Engineer: The target is a STAS domain-containing protein from Nocardioides, possibly just one domain of it: MELVDNDGAIELTGRLDGRSSAEVREALYDHIERHPDEDVRVDVTHVESIDVTALNLLAAAALKVRRAGGQVVLVGCSPALRRVVAYRGWRRLFRLERAASE

The starting minibinder has 64 residues: SSSVRNALFFIKDFEEDELDKASPETREELERIIRRFLERAERGMPDEAPDDFIERLIRILLNQ

Backbone model:
Amino acid sequence: MELVDNDGAIELTGRLDGRSSAEVREALYDHIERHPDEDVRVDVTHVESIDVTALNLLAAAALKVRRAGGQVVLVGCSPALRRVVAYRGWRRLFRLERAASE
Amino acid sequence: SSSVRNALFFIKDFEEDELDKASPETREELERIIRRFLERAERGMPDEAPDDFIERLIRILLNQ
């Protein structure tokens, strides 16, 4: 798992699981603190897999951003991930966007 | 275990940030199931996987 924190987005690459969740949590919470009241963009275009632990971590971050007045935006969300979010009843936690055209 | 630790972090934030916004009935239910989960986790005898428990908390909050 690789993580890059740009001021515009947090980019995640590879396998997101319980071993990487502490690193992702720290980066997300640091980003939220630096950008209060802003949307937090999380680019998952290059994520190969997300387990339940990592997905719950993203949901927890979304709740924290919502309390601060913003929204977590999942960029590059695959059709499979969209279905998981919908199945869990979490459509209201995230804004889902396609990857930028390039 | 890391999944229990992640659940404990989630529960702390959830209690601080979200319980006050729940209806009184939903808050009582959430407090009850959180207390049960914490008691059983402390004994090493959870009756629900920590990640499933987190999912259920979020679902209850969003569907109230």
């Amino acid at each position: 798992m690789e993580l890059v924190d740009n001021d515009g987005a947090i980019e995640l690459t590879g396998r997101l699981d319980g071993r990487s969740s502490a690193e992702v949590r720290e980066a997300l919470y640091d980003h939220i603190e630096r950008h209060p009241d802003e949307d937090v963009r999380v680019d998952v275009t290059h994520v190969e897999s997300i387990d339940v632990t990592a997905l719950n971590l993203l949901a927890a971050a979304a709740l924290k951003v919502r309390r601060a007045g913003g929204q977590v935006v999942l960029v590059g969300c695959s059709p499979a991930l969209r279905r998981v979010v919908a199945y869990r009843g979490w459509r209201r936690l995230f804004r889902l966007e396609r990857a930028a055209s390039e | 275990s890391s999944s229990v630790r992640n659940a404990l972090f989630f529960i702390k934030d959830f209690e601080e940030d979200e319980l006050d916004k729940a209806s009184p009935e939903t808050r009582e239910e959430l407090e009850r199931i959180i207390r049960r989960f914490l008691e059983r986790a402390e004994r090493g005898m959870p009756d629900e996987a920590p990640d499933d428990f987190i999912e259920r908390l979020i679902r209850i909050l969003l569907n109230q």

How does it sit?

Analyst: All structures and outcomes here are predicted, not measured. Binder helix 1 lies along target R25, Y29, A60 and L63, with its acidic D17 pairing with target K64 and R67. Helix 3 runs from target V52, T53 and N56 to R88 and a loop carrying W90, R92 and L93. Each mutant is compared with the reference, the best design so far.

Engineer: What about E18D/I58V/L62V? Binder E18 grazes target L63 and R67, I58 rests on target W90, and L62 meets target W90, R92 and L93.

Analyst: It ranks lower, and the complex cannot be modelled reliably. All three side chains shrink, so the two valines may leave gaps beside the target loop.

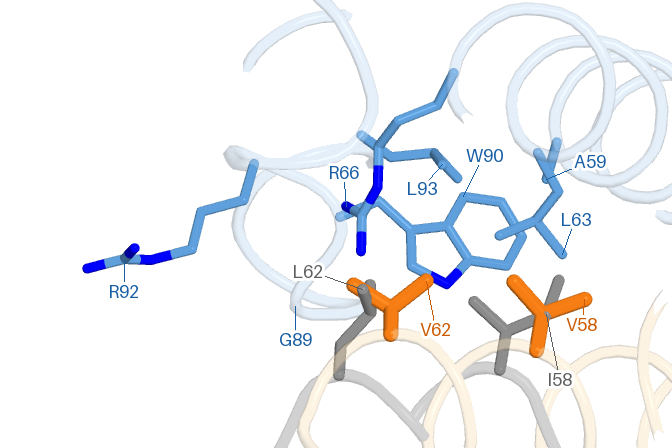
L62V and I58V near target W90 and L93, with old side chains gray, new ones orange and target residues blue. Dashes in these pictures mark polar contacts in a single prediction; the text goes by what most predictions agree on, which may be fewer bonds.

Engineer: And F9E/D13W/D51N?

Analyst: F9 lies against target R25, D13 hydrogen-bonds to target Y29, and D51 touches target V52 while bonding to T53 and N56. Predicted binding is weaker, with no dependable placement. Losing an aromatic contact or crowding Y29 could be responsible.

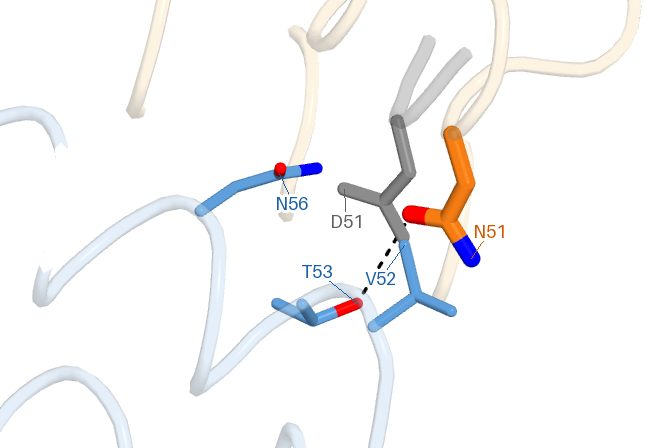
D51N beside target V52, T53 and N56.

Engineer: How does F10P/L62H fare? F10 covers target A60 and L63, and L62 sits against the target loop.

Analyst: The pair is expected to hurt, and the binding mode is uncertain. Proline probably disrupts helix 1, while histidine brings polarity to a hydrophobic contact.

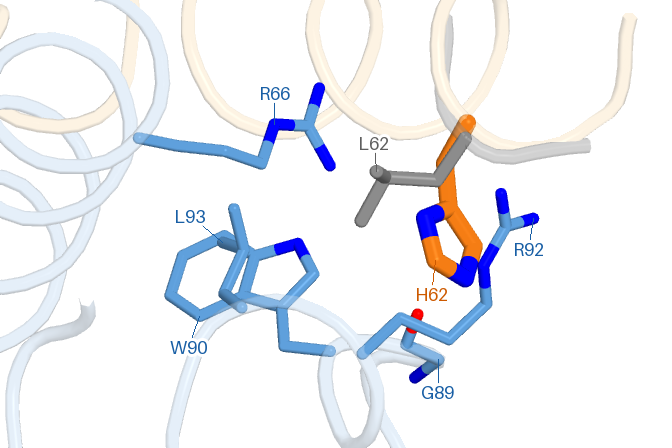
L62H overlaid on the reference pose, near target W90, R92 and L93.

Engineer: What of E16Q/I54T/R59Y?

Analyst: E16 has no lasting contact, I54 leans on target N56, and R59 touches target R88 and hydrogen-bonds to its backbone. The mutant ranks about level, so the reference stays. T54 keeps the N56 contact, while Q16 and Y59 hold nothing steadily. Binder E18 gains a salt bridge to target R67 as a few other contacts fade. The R59 bond seems dispensable.

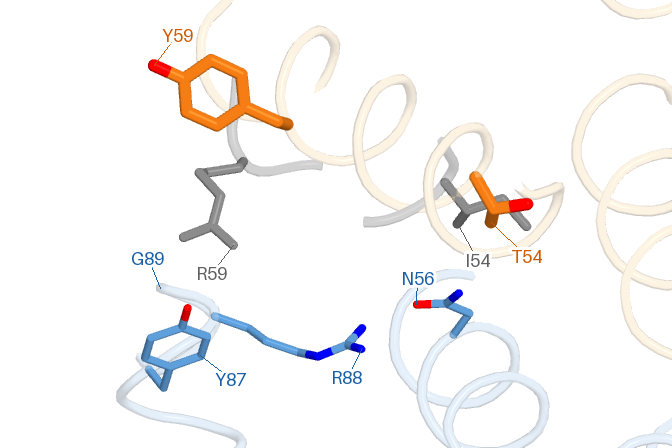
R59Y and I54T with target N56 and R88.

Engineer: Take E18R/I58V, again at the residues skimming target L63 and R67 and touching target W90.

Analyst: This is inferior by the score and yields no trustworthy pose. Arginine may repel target R67, or valine may be too short. I58V appears in two lower-ranking mutants, but never alone.

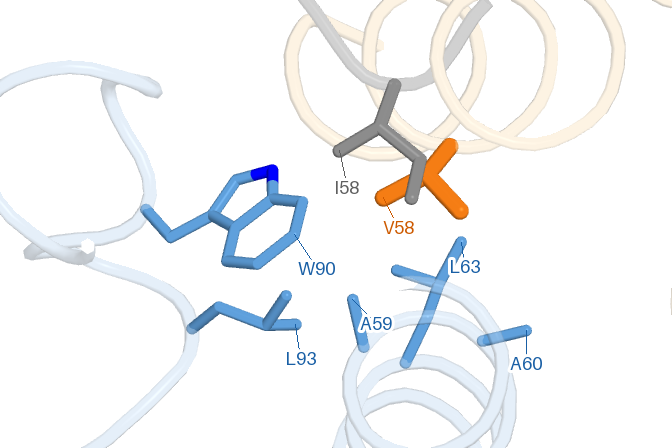
I58V near target L63, W90 and L93.

Engineer: And K21G/D51E? K21 sits near the like-charged target R67, and D51 bonds to target T53 and N56.

Analyst: Predicted affinity is lower, and the binder finds no clear position. Glycine may loosen helix 1, and glutamate may overshoot the hydrogen-bond partners.

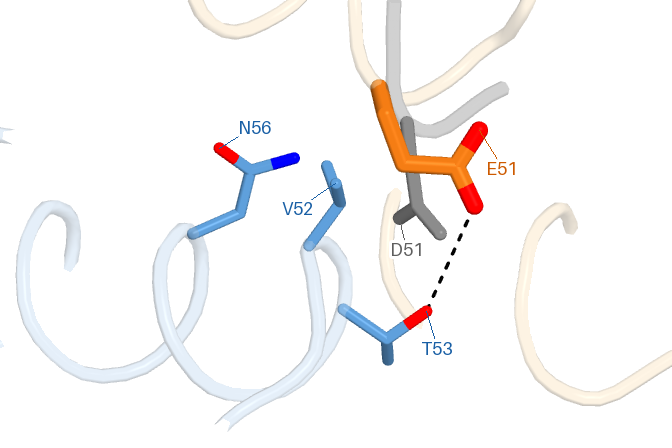
D51E with target V52, T53 and N56.

Engineer: What happens with A22L/D51N/E55G?

Analyst: A22, in a binder loop, stays off the target. D51 has those same bonds, and E55 lies against target W90 and R88, forming a salt bridge with the arginine. The mutant ranks lower, without a reliable complex. Glycine strips away the side chain and could destabilize helix 3.

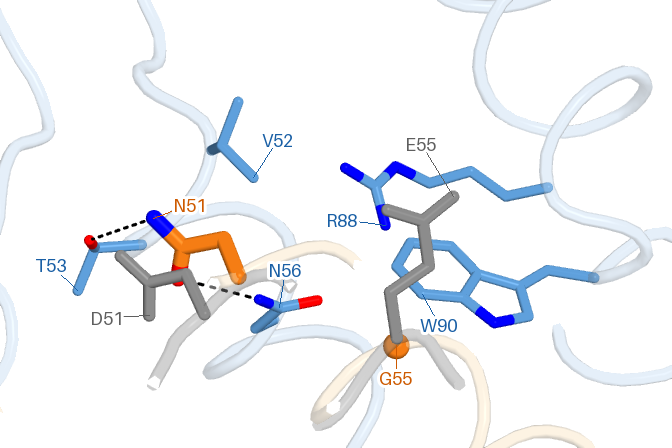
D51N and E55G facing target T53, N56, R88 and W90.

Engineer: Consider E55K/L62I, replacing the partner of target R88 and the leucine against target W90 and L93.

Analyst: Predicted binding weakens, and the docking is unresolved. Lysine plausibly repels R88, and isoleucine's earlier branch point may fit the loop poorly.

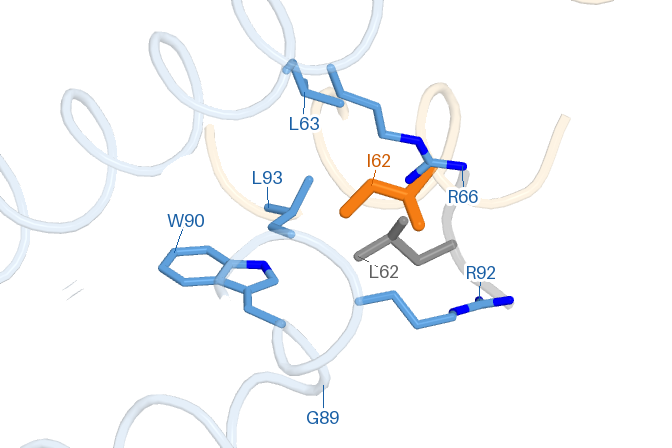
L62I near target W90, R92 and L93.

Engineer: How about S2A/E31Q/E55I? Neither S2 nor helix 2's E31 holds the target, while E55 contacts target R88 and W90.

Analyst: It ranks far higher and becomes the reference. A2 brushes target G18, Q31 stays clear, and I55 retains both contacts without the salt bridge. A hydrophobic side chain may suit the tryptophan ring and the arginine's aliphatic stem, though the three substitutions share the credit.

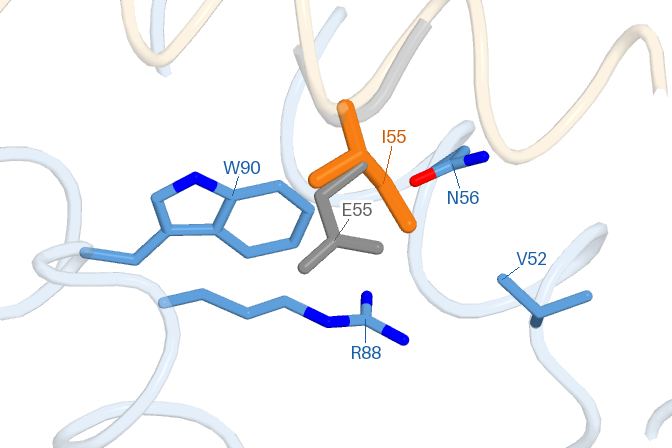
E55I against target R88 and W90.

Engineer: From there, N6F/D51N? N6 hydrogen-bonds to target R25 and touches target T53, and D51 bonds to target T53 and N56.

Analyst: Predicted affinity is much lower. F6 spreads over target R25, N56, L57 and A60 but gives up the hydrogen bond, while N51 keeps the aspartate's contacts. Binder D17 loses a backbone bond to target R67, and L62 leaves target L93. The bulky ring may shift the interface, so touching more residues need not help.

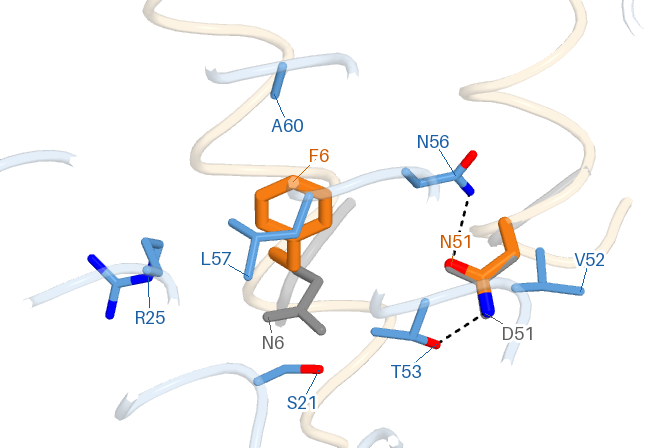
D51N and N6F among target R25, T53, N56, L57 and A60.

Engineer: What does D17E/I55L do?

Analyst: D17 pairs with target K64 and contacts target R67, and I55 rests on target R88 and W90. The change is expected to hurt badly, leaving no credible pose. Both substitutions preserve chemical class, which suggests that length or branching matters at one site or both.

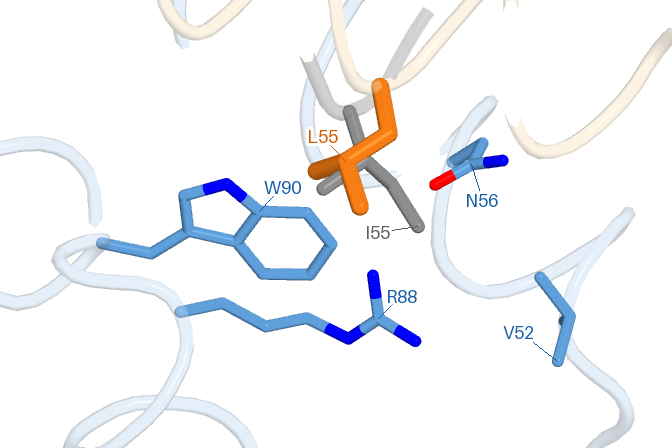
I55L beside target R88 and W90.

Engineer: And S3N/D51N? S3 only skims target T53, and D51 has its usual contacts with target V52, T53 and N56.

Analyst: By the score it is far inferior. N3 gains a hydrogen bond to T53. N51 keeps its bonds but sits less closely against T53, and binder D17 loosens from target R67. These small shifts do not explain so large a drop.

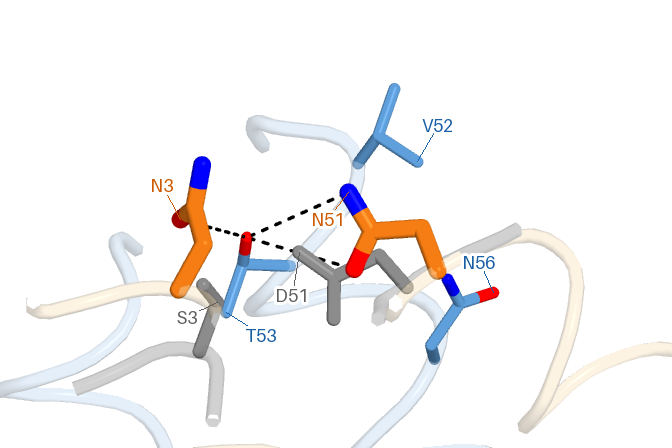
D51N and S3N around target V52, T53 and N56.

Engineer: What about D13W/D17S? D13 lightly contacts target Y29 and K64, and D17 engages target K64 and R67.

Analyst: Predicted binding is much weaker, and no arrangement is dependable. Removing two acids opposite a basic patch probably costs attraction, and tryptophan may be too large.

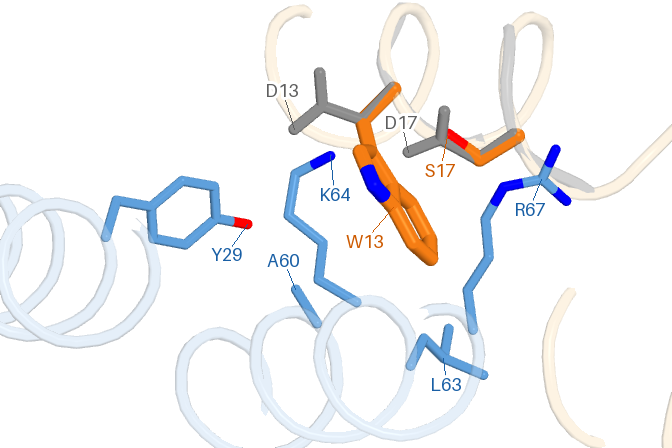
D13W and D17S overlaid on the reference pose, near target Y29, K64 and R67.

Engineer: How does I58Q/R59V/L62K compare? I58 meets target W90, R59 grazes target R88, and L62 lies against target R92 and L93.

Analyst: It ranks far lower, with the placement in doubt. Two hydrophobic contacts turn polar, and lysine approaches target arginines, both likely penalties.

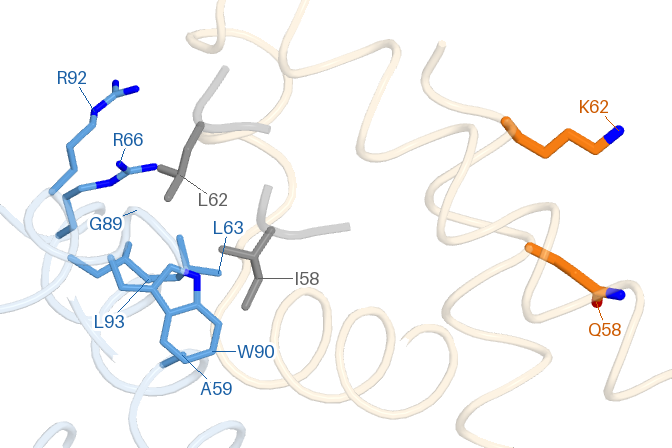
L62K and I58Q overlaid on the reference pose, near target R66, W90, R92 and L93.

Engineer: And K21R/I54V? K21 is near target R67, and I54 touches target N56.

Analyst: Predicted affinity is higher, making this the reference. V54 keeps the N56 contact, as threonine did, so a smaller branched residue appears sufficient. R21 is near both target R66 and R67, all positively charged, so the contacts do not account for the gain.

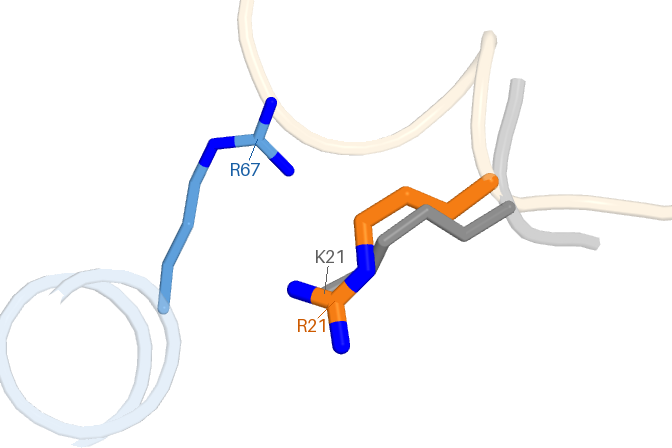
K21R beside target R67.

Engineer: What of D20P/D51N? D20 makes no steady contact. D51 touches target V52, hydrogen-bonds to target T53 and has a backbone bond with target N56.

Analyst: The mutant is superior by the score and is carried forward. N51 adds a hydrogen bond to N56, and P20 stays off the target. Binder E18 gains salt bridges to target R66 and R67, while D17 releases R67. Proline may reshape the end of helix 1 to favor E18. D51N also occurs in several lower-ranking mutants, so its own contribution is unclear.

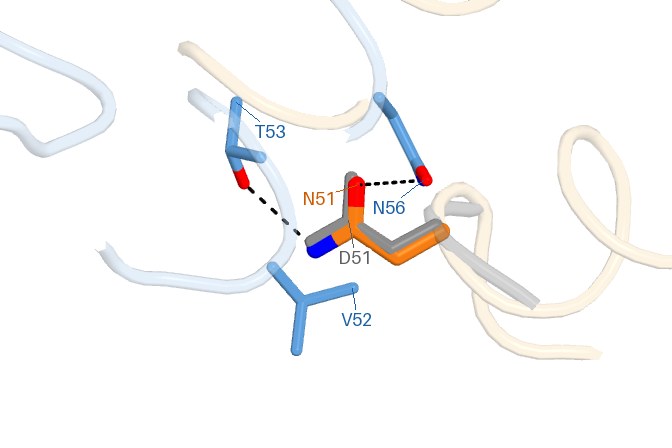
D51N with target V52, T53 and N56.

Engineer: What about I55K/L62Y? I55 lies against target R88 and W90, while L62 touches target L93 and has a backbone bond to target R92.

Analyst: It is expected to hurt greatly. K55 keeps both contacts but puts positive charge beside R88. Y62 meets target R66, R92 and L93, and binder I58 gains contacts. However, binder F10 loses target L63, E18 loses its bridge to target R66, and N51 loses a bond to target N56. Repulsion and added bulk may displace the binder.

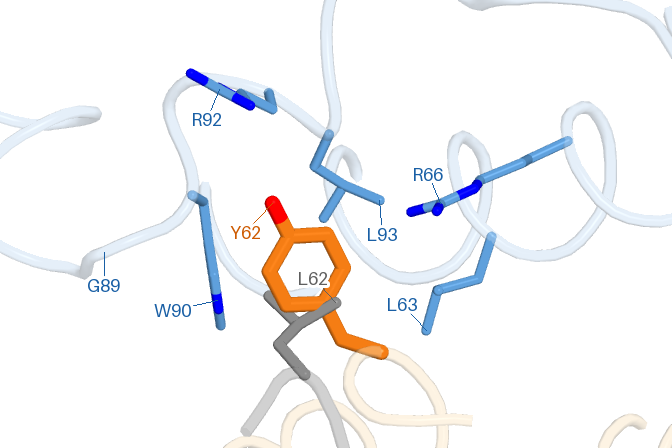
L62Y near target R66, R92 and L93.

Engineer: Which design comes out best?

Analyst: The one carrying S2A/D20P/K21R/E31Q/D51N/I54V/E55I. It ranks far above the start, and its interface is predicted with confidence: SASVRNALFFIKDFEEDELPRASPETREELQRIIRRFLERAERGMPDEAPNDFVIRLIRILLNQ

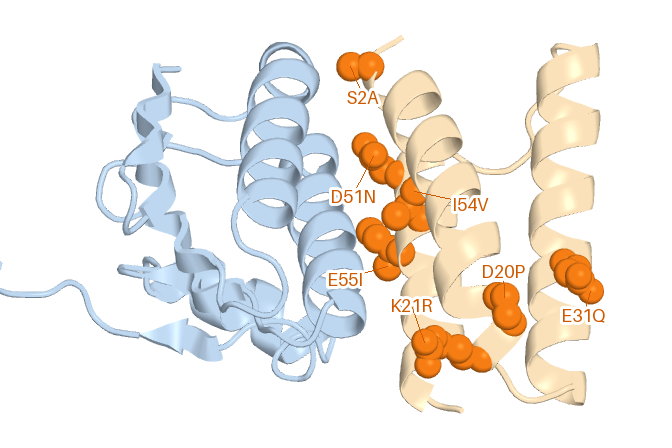
The final complex, with the target pale blue, the binder pale orange and side chains differing from the start as orange spheres.

Engineer: So what does this target want from a binder?

Analyst: The predictions favor a hydrophobic core: binder F10 and L61 against target L63, I55 and I58 on target W90, and L62 by target L93. Around it, they favor acidic D13, D17 and E18 facing target K64, R66 and R67. Binder N6 and F9 engage target R25, while a short polar residue at 51 bonds to target T53 and N56, with valine sufficient at 54.

They disfavor lysine at 55, bulky rings at 6 and 13, proline or glycine at helical contact sites, and shorter or polar residues at 58. Every mutant replacing L62 ranks lower. Because all substitutions come in combinations, these preferences remain inferences.